# Antibody Fv mutants against RlpA

The target is the probable endolytic peptidoglycan transglycosylase RlpA from Actinomycetota.

Target sequence (residues cited without a prefix): MGLVLALTVASAALAHHRVLRGRAYYYSSQYVGQTMACGGRYQHDKMVAAHRTLPCGTRLRVKNVRNGRRVTVTVKDRGPFGDDDFILDLSRGAAKKLRFVRAGTARVRAVVLHN

Starting Fv (heavy chain H: and light chain L:, each numbered sequentially): VH: QVQLVQSGAEVKKPGSSVKVSCKASGGTFSDYPISWVRQAPGQGLEWMGWIIPKFGTKNYAQKFQGRVIITADESSNTAYMELNSLKSEDTAVYYCAKFEKIPLDDDSPKSTYLIFIWGQGTMVTVSS VL: DIVLTQTPLSLPVSLGDQASISCRSSQSLLQNGRKPFFHWYLQKPGQSPKLLIYKISNRLSGVPDRFSGSGSGTDFTLKISRVEAEDLGVYFCSQTDRLSLYTFGAGTKLELK

In silico complex, binder last:
């Protein structure tokens, strides 16, 4: 019952969602307490991300391609302004859930969620 | 073809404030940062902070936190840097500089972003 | 915080000399799987700084091939194979971790003997 309903809803939602591919960094500790582009101050334990152009408040389901782990983050900042290959800066907490803090970066696939 | 044109030189007394302007011409500001960098006479470059004019997001170097205010007005293509409580060691040329997208190689769609286009500089002299 | 230390601070040369400028980072800039955002600028007298080399070794379009950048980790070098009069000025190294914490070296003045 619930599984069949969830698959149906997920399929319809994904038909309208943009998919982003590239690499991700995460915030260093020197950003803690700094103001983010979309307001609020950065903290490691918040599920937030930076993206160059996505609207503030955009929700992303981010997958680490290597290990298949996923996390949902909210776009609250701008960047990264390094290389185009890097599409997201993730909070350290999000990077920890995706298991790439030691590696420093990860290849990711991000689904822009509705709303 | 974007050029950054800064306001003219200023002479200030200790304890006062200065506000330097930086206007883009030949193009518009974008969703990329405008940085402020200063250079004391005979010294190196010192990064002060940046703003993304479209969003108003700011980042200040720790040394200047609490004394510097960086603002922008996207509609006039102008960014501003205000430095308060001036001291003689704040005597410097103040530059605005724009991040720009530079290709990684000739045939790649990939690029990098770095400080690239610089204003002409604004001399601020702090003396009694 | 990262500190960039340039040596020498003054480099007197004759035209045609090879010149070598070092920049050392207080912390390794090496990160897993990517080059550091490490750049070289040239400032000629009375002018604003201009980008010369980006991401260690990439010459900006129009920069002569007598300029080369190299390095990794903590140690970075700019070389000029044969100095010309137009190369005189102050060279700065710079770094950032991705966008917002830029630091610059103190500069190396390339000048005639």
């Amino acid at each position: 019952m619930g599984l069949v309903l969830a698959l149906t809803v997920a399929s319809a939602a994904l038909a309208h969602h943009r998919v982003l591919r590239g690499r991700a960094y995460y915030y260093s500790s020197q950003y803690v307490g700094q103001t983010m582009a979309c307001g609020g101050r950065y903290q490691h334990d918040k599920m937030v991300a930076a993206h160059r152009t996505l609207p503030c408040g955009t929700r992303l389901r981010v997958k680490n391609v290597r290990n298949g782990r996923r996390v949902t983050v909210t776009v609250k900042d701008r960047g990264p302004f390094g290389d185009d290959d890097f599409i997201l800066d993730l909070s350290r907490g999000a990077a920890k859930k995706l298991r790439f803090v030691r590696a420093g970066t990860a290849r990711v696939r991000a689904v822009v969620l509705h709303n | 073809q974007v050029q950054l044109v800064q306001s003219g030189a200023e002479v200030k007394k200790p304890g006062s404030s200065v506000k330097v302007s930086c206007k883009a011409s030949g193009g518009t500001f974008s969703d990329y940062p405008i940085s402020w960098v200063r250079q004391a006479p005979g010294q190196g470059l010192e990064w002060m902070g940046w703003i993304i004019p479209k969003f108003g997001t700011k980042n200040y170097a720790q040394k200047f936190q609490g004394r510097v205010i960086i603002t922008a007005d996207e509609s006039s293509n102008t960014a501003y840097m205000e430095l308060n409580s001036l001291k003689s060691e704040d005597t410097a040329v103040y530059y605005c500089a724009k991040f720009e997208k530079i290709p990684l190689d000739d045939d790649s769609p990939k690029s990098t972003y770095l400080i690239f286009i610089w204003g002409q500089g604004t001399m601020v002299t702090v003396s009694s | 915080d990262i500190v960039l230390t340039q040596t020498p601070l003054s480099l007197p040369v004759s035209l045609g000399d090879q010149a070598s400028i070092s920049c050392r980072s207080s912390q390794s800039l090496l990160q897993n799987g990517r080059k550091p955002f490490f750049h070289w600028y040239l400032q000629k007298p009375g002018q604003s700084p201009k980008l010369l080399i980006y991401k260690i070794s990439n010459r900006l379009s129009g920069v002569p091939d007598r300029f080369s950048g190299s390095g990794s980790g903590t140690d970075f070098t700019l070389k000029i194979s044969r100095v010309e009069a137009e190369d005189l000025g102050v060279y700065f190294c710079s770094q950032t971790d991705r966008l917002s914490l830029y630091t610059f070296g103190a500069g190396t003045k390339l000048e005639l003997k």

Every structure, and every gain, loss or lack of change in binding, is computed rather than measured.

## H:Y113K

The H:Y113K mutant is predicted to bind less tightly than the starting design. In CDR-H3, the tyrosine lies against R52, F81 and D84, and hydrogen-bonds to D84 and the G82 backbone. Lysine might complement D84, but it lacks the ring and brings positive charge near R52. The mutant cannot be placed reliably, so these explanations remain inferences.

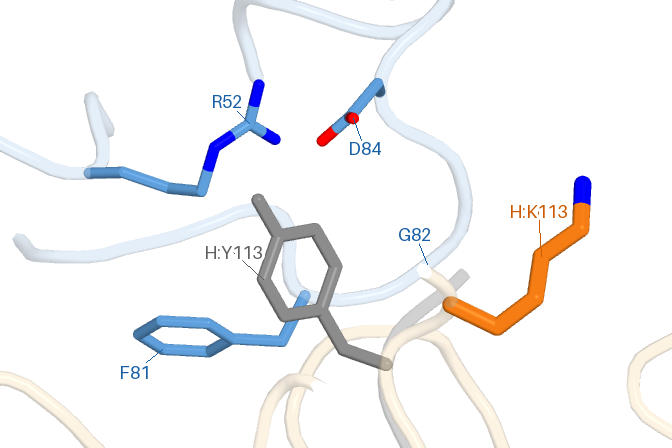
H:Y113K, superposed on the earlier pose near R52, F81, G82 and D84, with the old side chain gray, the new one orange and target residues blue. Each close-up shows one of several predicted models, with close polar atoms joined by dashes; the description keeps to bonds found in a majority of the models.

## H:F99M

For H:F99M, predicted binding is flat, and the mutation is not kept. Methionine preserves this CDR-H3 position's contact with F81, suggesting that a flexible hydrophobic side chain can replace the ring. Nearby, H:L114 reaches F81 and G82 as H:Y113 loses its contacts with them.

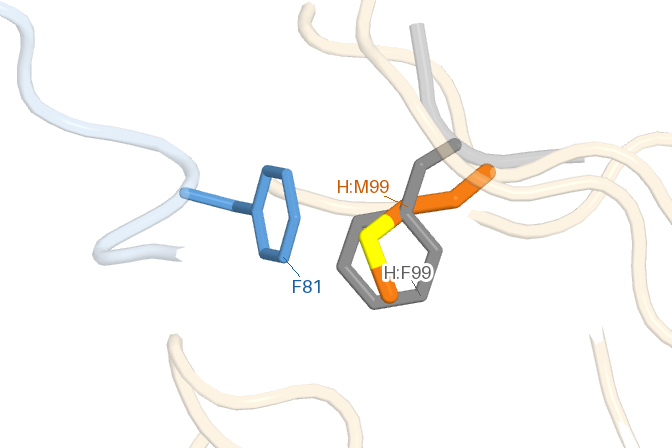
H:F99M beside F81.

## H:P33D

With H:P33D, modelled binding deteriorates relative to the starting design. The CDR-H1 proline rests against F81, whereas the mutant has no dependable docking arrangement. Aspartate probably suits this aromatic neighbor poorly and may also loosen the loop.

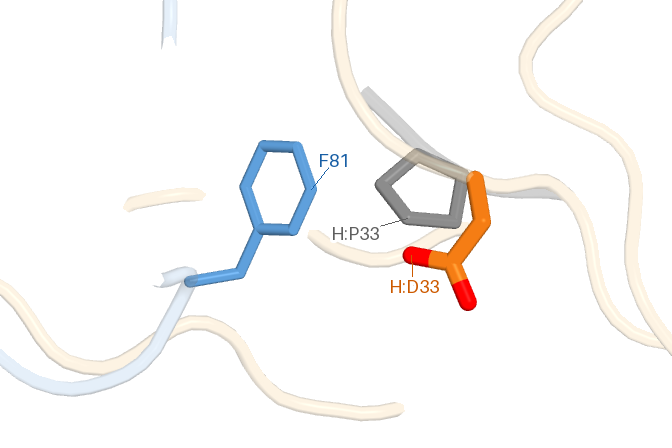
H:P33D near F81, superposed on the earlier pose.

## H:Y32S and L:F37L

This double mutant is expected to bind about as tightly as the starting design and is set aside. H:Y32 has no consistent target contact, and serine only grazes F81. In CDR-L1, leucine retains the phenylalanine's contact with G82, so the interface changes little.

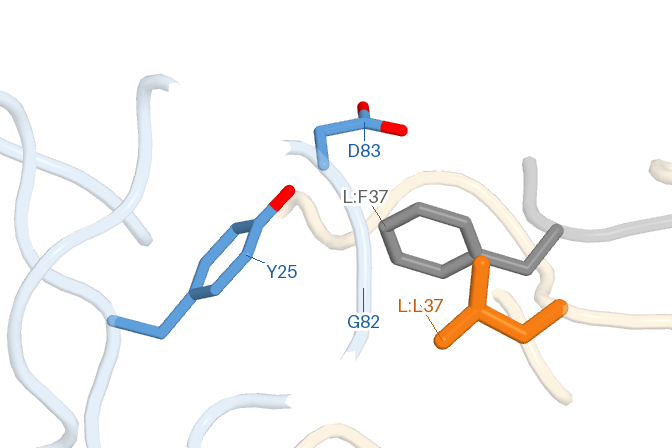
L:F37L with Y25, G82 and D83.

## H:F55W

The prediction for H:F55W is essentially unchanged binding, and phenylalanine stays. The original CDR-H2 ring skims R52 and R78, while the larger indole settles against C56. That contact brings no apparent benefit.

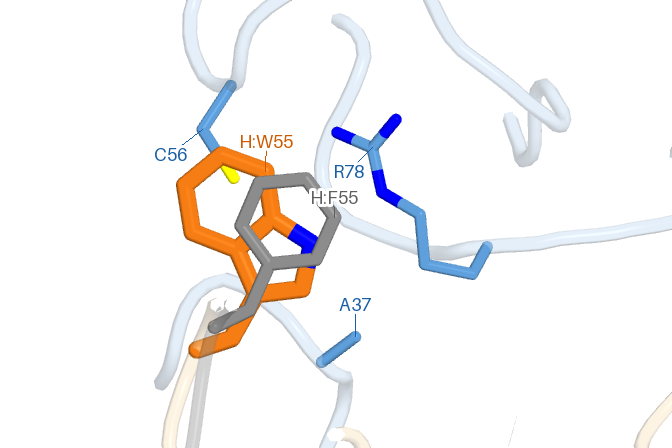
H:F55W near A37, C56 and R78, with the old binder superposed on the new pose.

## L:S100A

Computed binding improves greatly with L:S100A, which becomes the best design so far. The CDR-L3 serine only brushes Y31, but alanine sits against F81. Removing the hydroxyl plausibly avoids burying a polar group beside that ring. H:Y113 also gains a hydrogen bond to R52, although L:R34 leaves Y25 and approaches the like-charged R23.

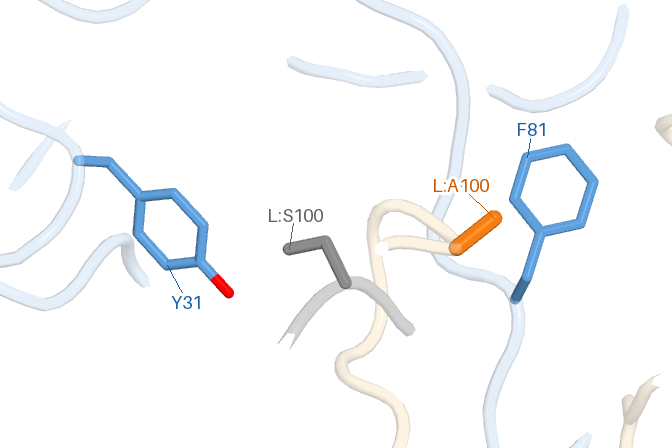
L:S100A with Y31 and F81.

## L:N32R

The L:N32R mutant is predicted to bind less tightly than the best design so far. The CDR-L1 asparagine lightly touches A103, G104 and T105, while arginine presses against A103 without finding an acidic partner. The H:Y113 hydrogen bond to R52 disappears, but the contacts do not clearly explain the decline.

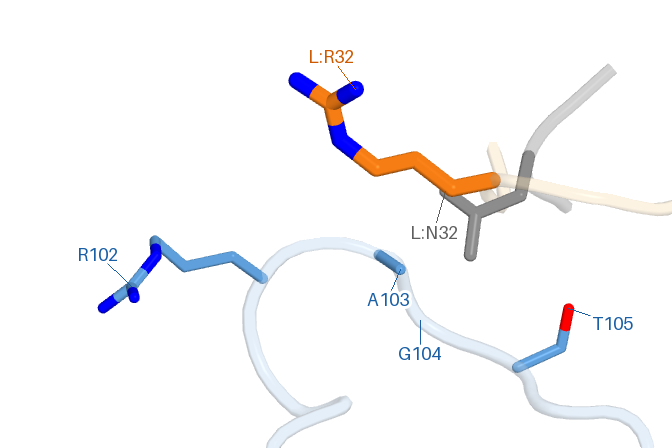
L:N32R beside R102, A103, G104 and T105.

## L:R98Y

For L:R98Y, predicted binding is down. This CDR-L3 arginine forms a salt bridge with D89 and a hydrogen bond to the Y26 backbone, both on target strands. Tyrosine keeps the main-chain bond to F81 and extends the packing to G82 and F86, but loses the salt bridge and the Y26 bond. Extra surface apparently cannot replace them.

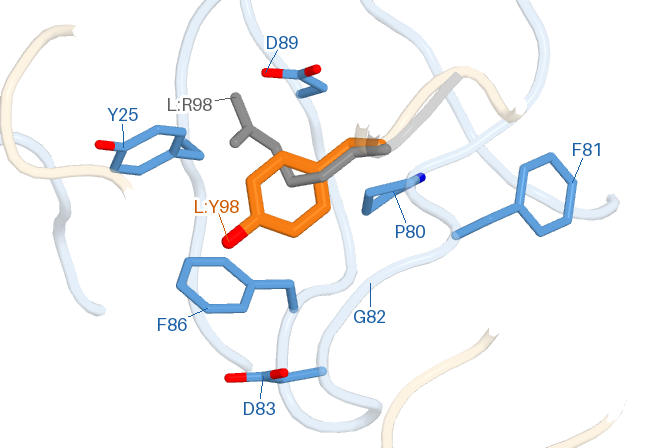
L:R98Y among Y25, P80, F81, G82, F86 and D89.

## L:F37Y and L:T96Q

Modelled binding improves with L:F37Y and L:T96Q, and both are carried forward. Tyrosine retains the ring's contacts with G82 and D83 while adding a hydrogen bond to the D83 backbone. In CDR-L3, glutamine reaches the F81 backbone, where threonine had no stable target contact. Each offers a polar partner to the loop's main chain, but their contributions cannot be separated.

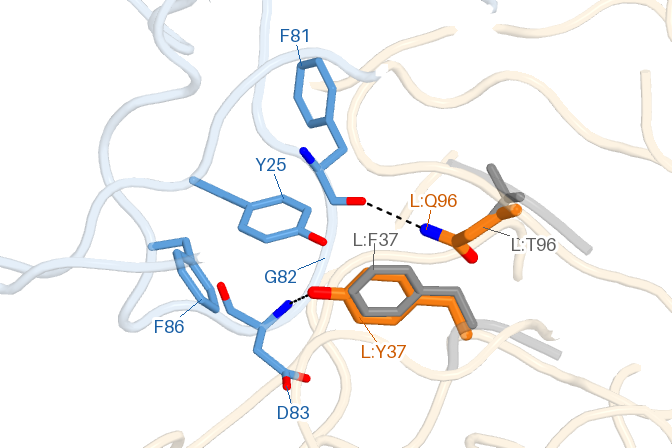
L:F37Y and L:T96Q with Y25, F81, G82, D83 and F86.

## H:F55V and H:S111Y

This mutant is expected to bind far less tightly than the best design so far. H:F55 now lies against T53, which valine scarcely reaches. In CDR-H3, tyrosine retains the bond between its backbone and that of D84, but replaces serine's other hydrogen bonding to D84 with packing. H:T112 also loses its bond to the D83 backbone. Either mutation could be responsible.

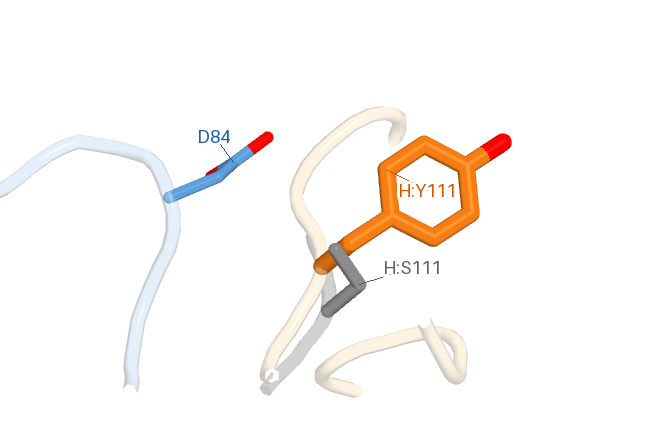
H:S111Y beside D84.

## L:Q31V

The prediction for L:Q31V is flat binding, so glutamine remains. Valine makes firmer contact with Y25 than the CDR-L1 glutamine does, as suits a nonpolar group beside a ring, yet this yields no clear advantage.

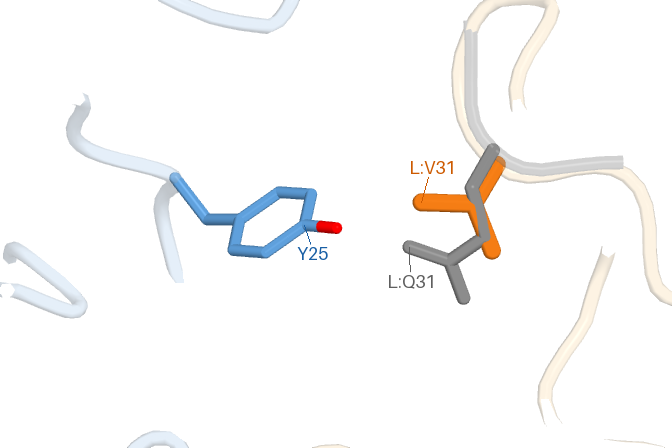
L:Q31V beside Y25.

## H:F55I and L:R98P

Computed binding deteriorates sharply with H:F55I and L:R98P. Isoleucine gives up the T53 contact and only skims R52 and R78. Proline preserves contact with Y25, P80 and the F81 backbone but, like tyrosine earlier, forfeits the D89 salt bridge and the Y26 hydrogen bond. This fits a preference for arginine, although the heavy-chain mutation may share the cost.

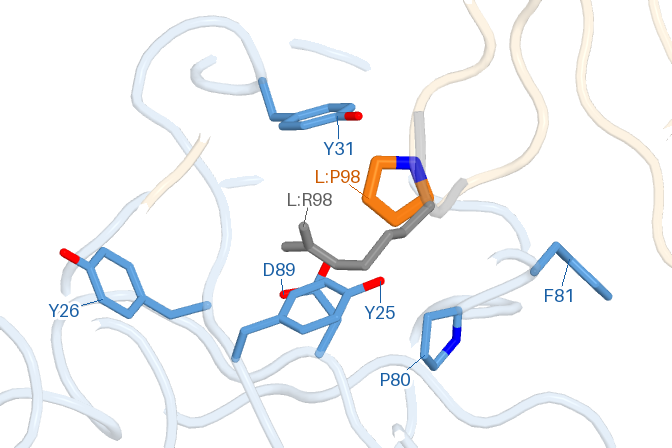
L:R98P with Y25, Y26, P80, F81 and D89.

## L:A100S

The L:A100S mutant is predicted to bind less tightly than the best design so far. Restoring serine reduces the F81 contact to a light touch, and salt bridges gained by H:K101 and H:K110 do not compensate. The reversal supports a preference for a small nonpolar residue here.

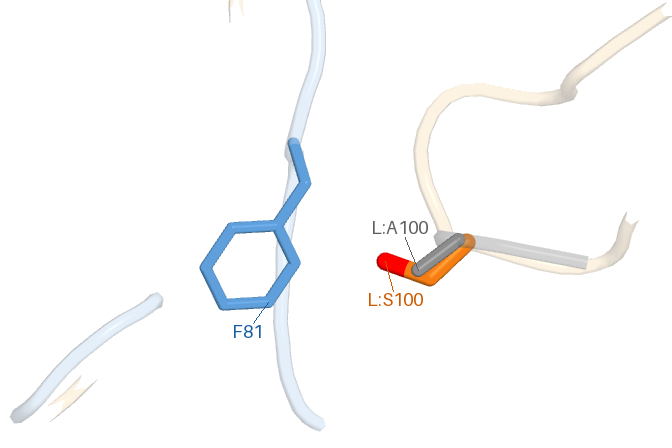
L:A100S beside F81.

## H:I52V and H:F55V

For H:I52V with H:F55V, predicted binding is down substantially. Shortening H:I52 removes its packing against R78 and leaves only slight contact with R52 and F81, while H:V55 still meets T53. H:F99 also loses F81, although H:Y32 and H:W50 gain it. Reduced CDR-H2 bulk may be the cause, but neither mutation is tested alone.

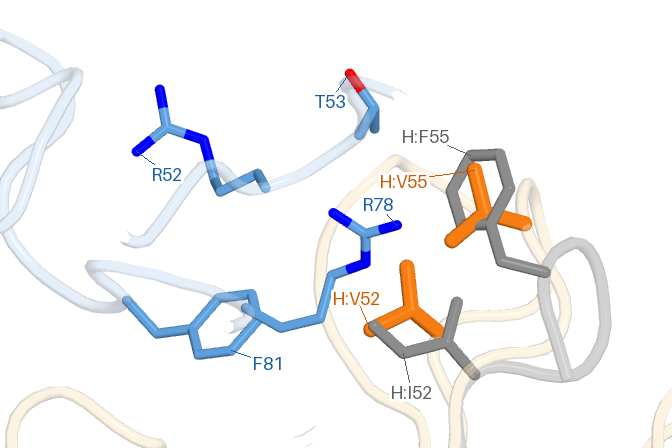
H:I52V and H:F55V with R52, T53, R78 and F81.

## L:L99H

Modelled binding improves with L:L99H, which becomes the best design so far. In CDR-L3, histidine keeps leucine's contacts with Y27 and Y31 and adds hydrogen bonds to D89 and the R78 backbone. Its polar ring seems suited to a site combining aromatic surfaces with hydrogen-bond acceptors. Elsewhere, H:K101 gains a salt bridge with D84, while L:R34 loses those with D83 and D85.

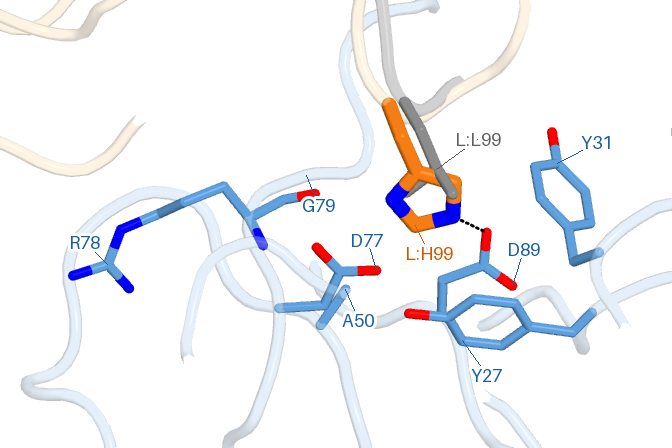
L:L99H among Y27, Y31, R78 and D89.

## L:H99N

The L:H99N mutant is expected to bind less tightly than the best design so far. Asparagine loses the tyrosine contacts and the hydrogen bonds to D89 and R78, making only glancing contact with D77, R78 and F81. Polarity alone appears insufficient without the ring's size and reach.

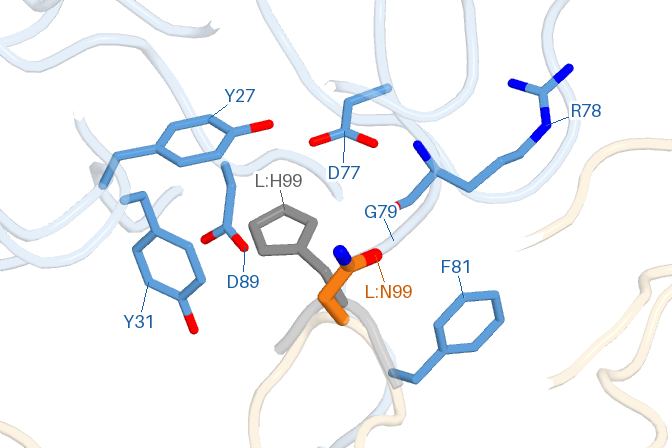
L:H99N with Y27, Y31, D77, R78, F81 and D89.

## The resulting design

The best design overall carries L:F37Y, L:T96Q, L:L99H and L:A100 in place of L:S100. It is predicted to bind far more tightly than the starting Fv, through a confidently modelled interface.

Final sequence: VH: QVQLVQSGAEVKKPGSSVKVSCKASGGTFSDYPISWVRQAPGQGLEWMGWIIPKFGTKNYAQKFQGRVIITADESSNTAYMELNSLKSEDTAVYYCAKFEKIPLDDDSPKSTYLIFIWGQGTMVTVSS VL: DIVLTQTPLSLPVSLGDQASISCRSSQSLLQNGRKPYFHWYLQKPGQSPKLLIYKISNRLSGVPDRFSGSGSGTDFTLKISRVEAEDLGVYFCSQQDRHALYTFGAGTKLELK

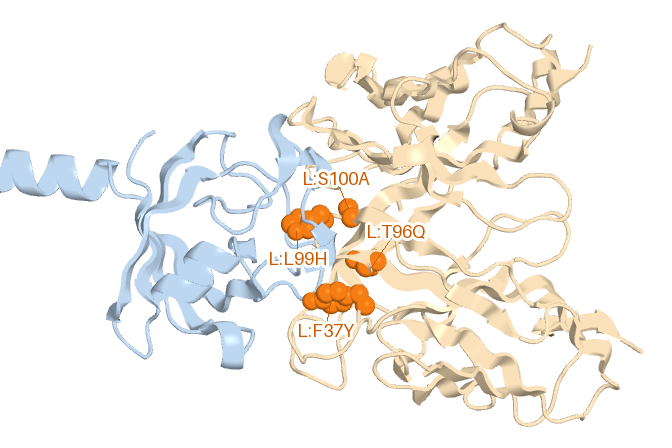
The final complex, with the target pale blue, the binder pale orange and the mutated side chains as orange spheres.

## What the predictions favor against RlpA

The interface centers on the target loop from R78 to D85. Around F81, the predictions favor nonpolar surfaces: proline at H:33, phenylalanine or methionine at H:99, alanine at L:100 and the ring of H:Y113. Aspartate at H:33, serine at L:100 and lysine at H:113 are disfavored.

The loop's backbone and aspartates call for polar partners. L:Y37 and L:Q96, favored as a pair, bond to the main chain. H:S111 and H:T112 supply further hydrogen bonds, while L:K55, H:K101 and H:K110 pair with D83, D84 and D85, respectively.

Near D89, the models prefer side chains that both pack and bond: arginine at L:98, and histidine rather than leucine or asparagine at L:99. Arginine at L:32 is best avoided. Retaining H:I52 and an aromatic residue at H:55 is prudent, although smaller replacements are tested only in combinations. Added packing alone, as with H:F55W or L:Q31V, brings no predicted gain.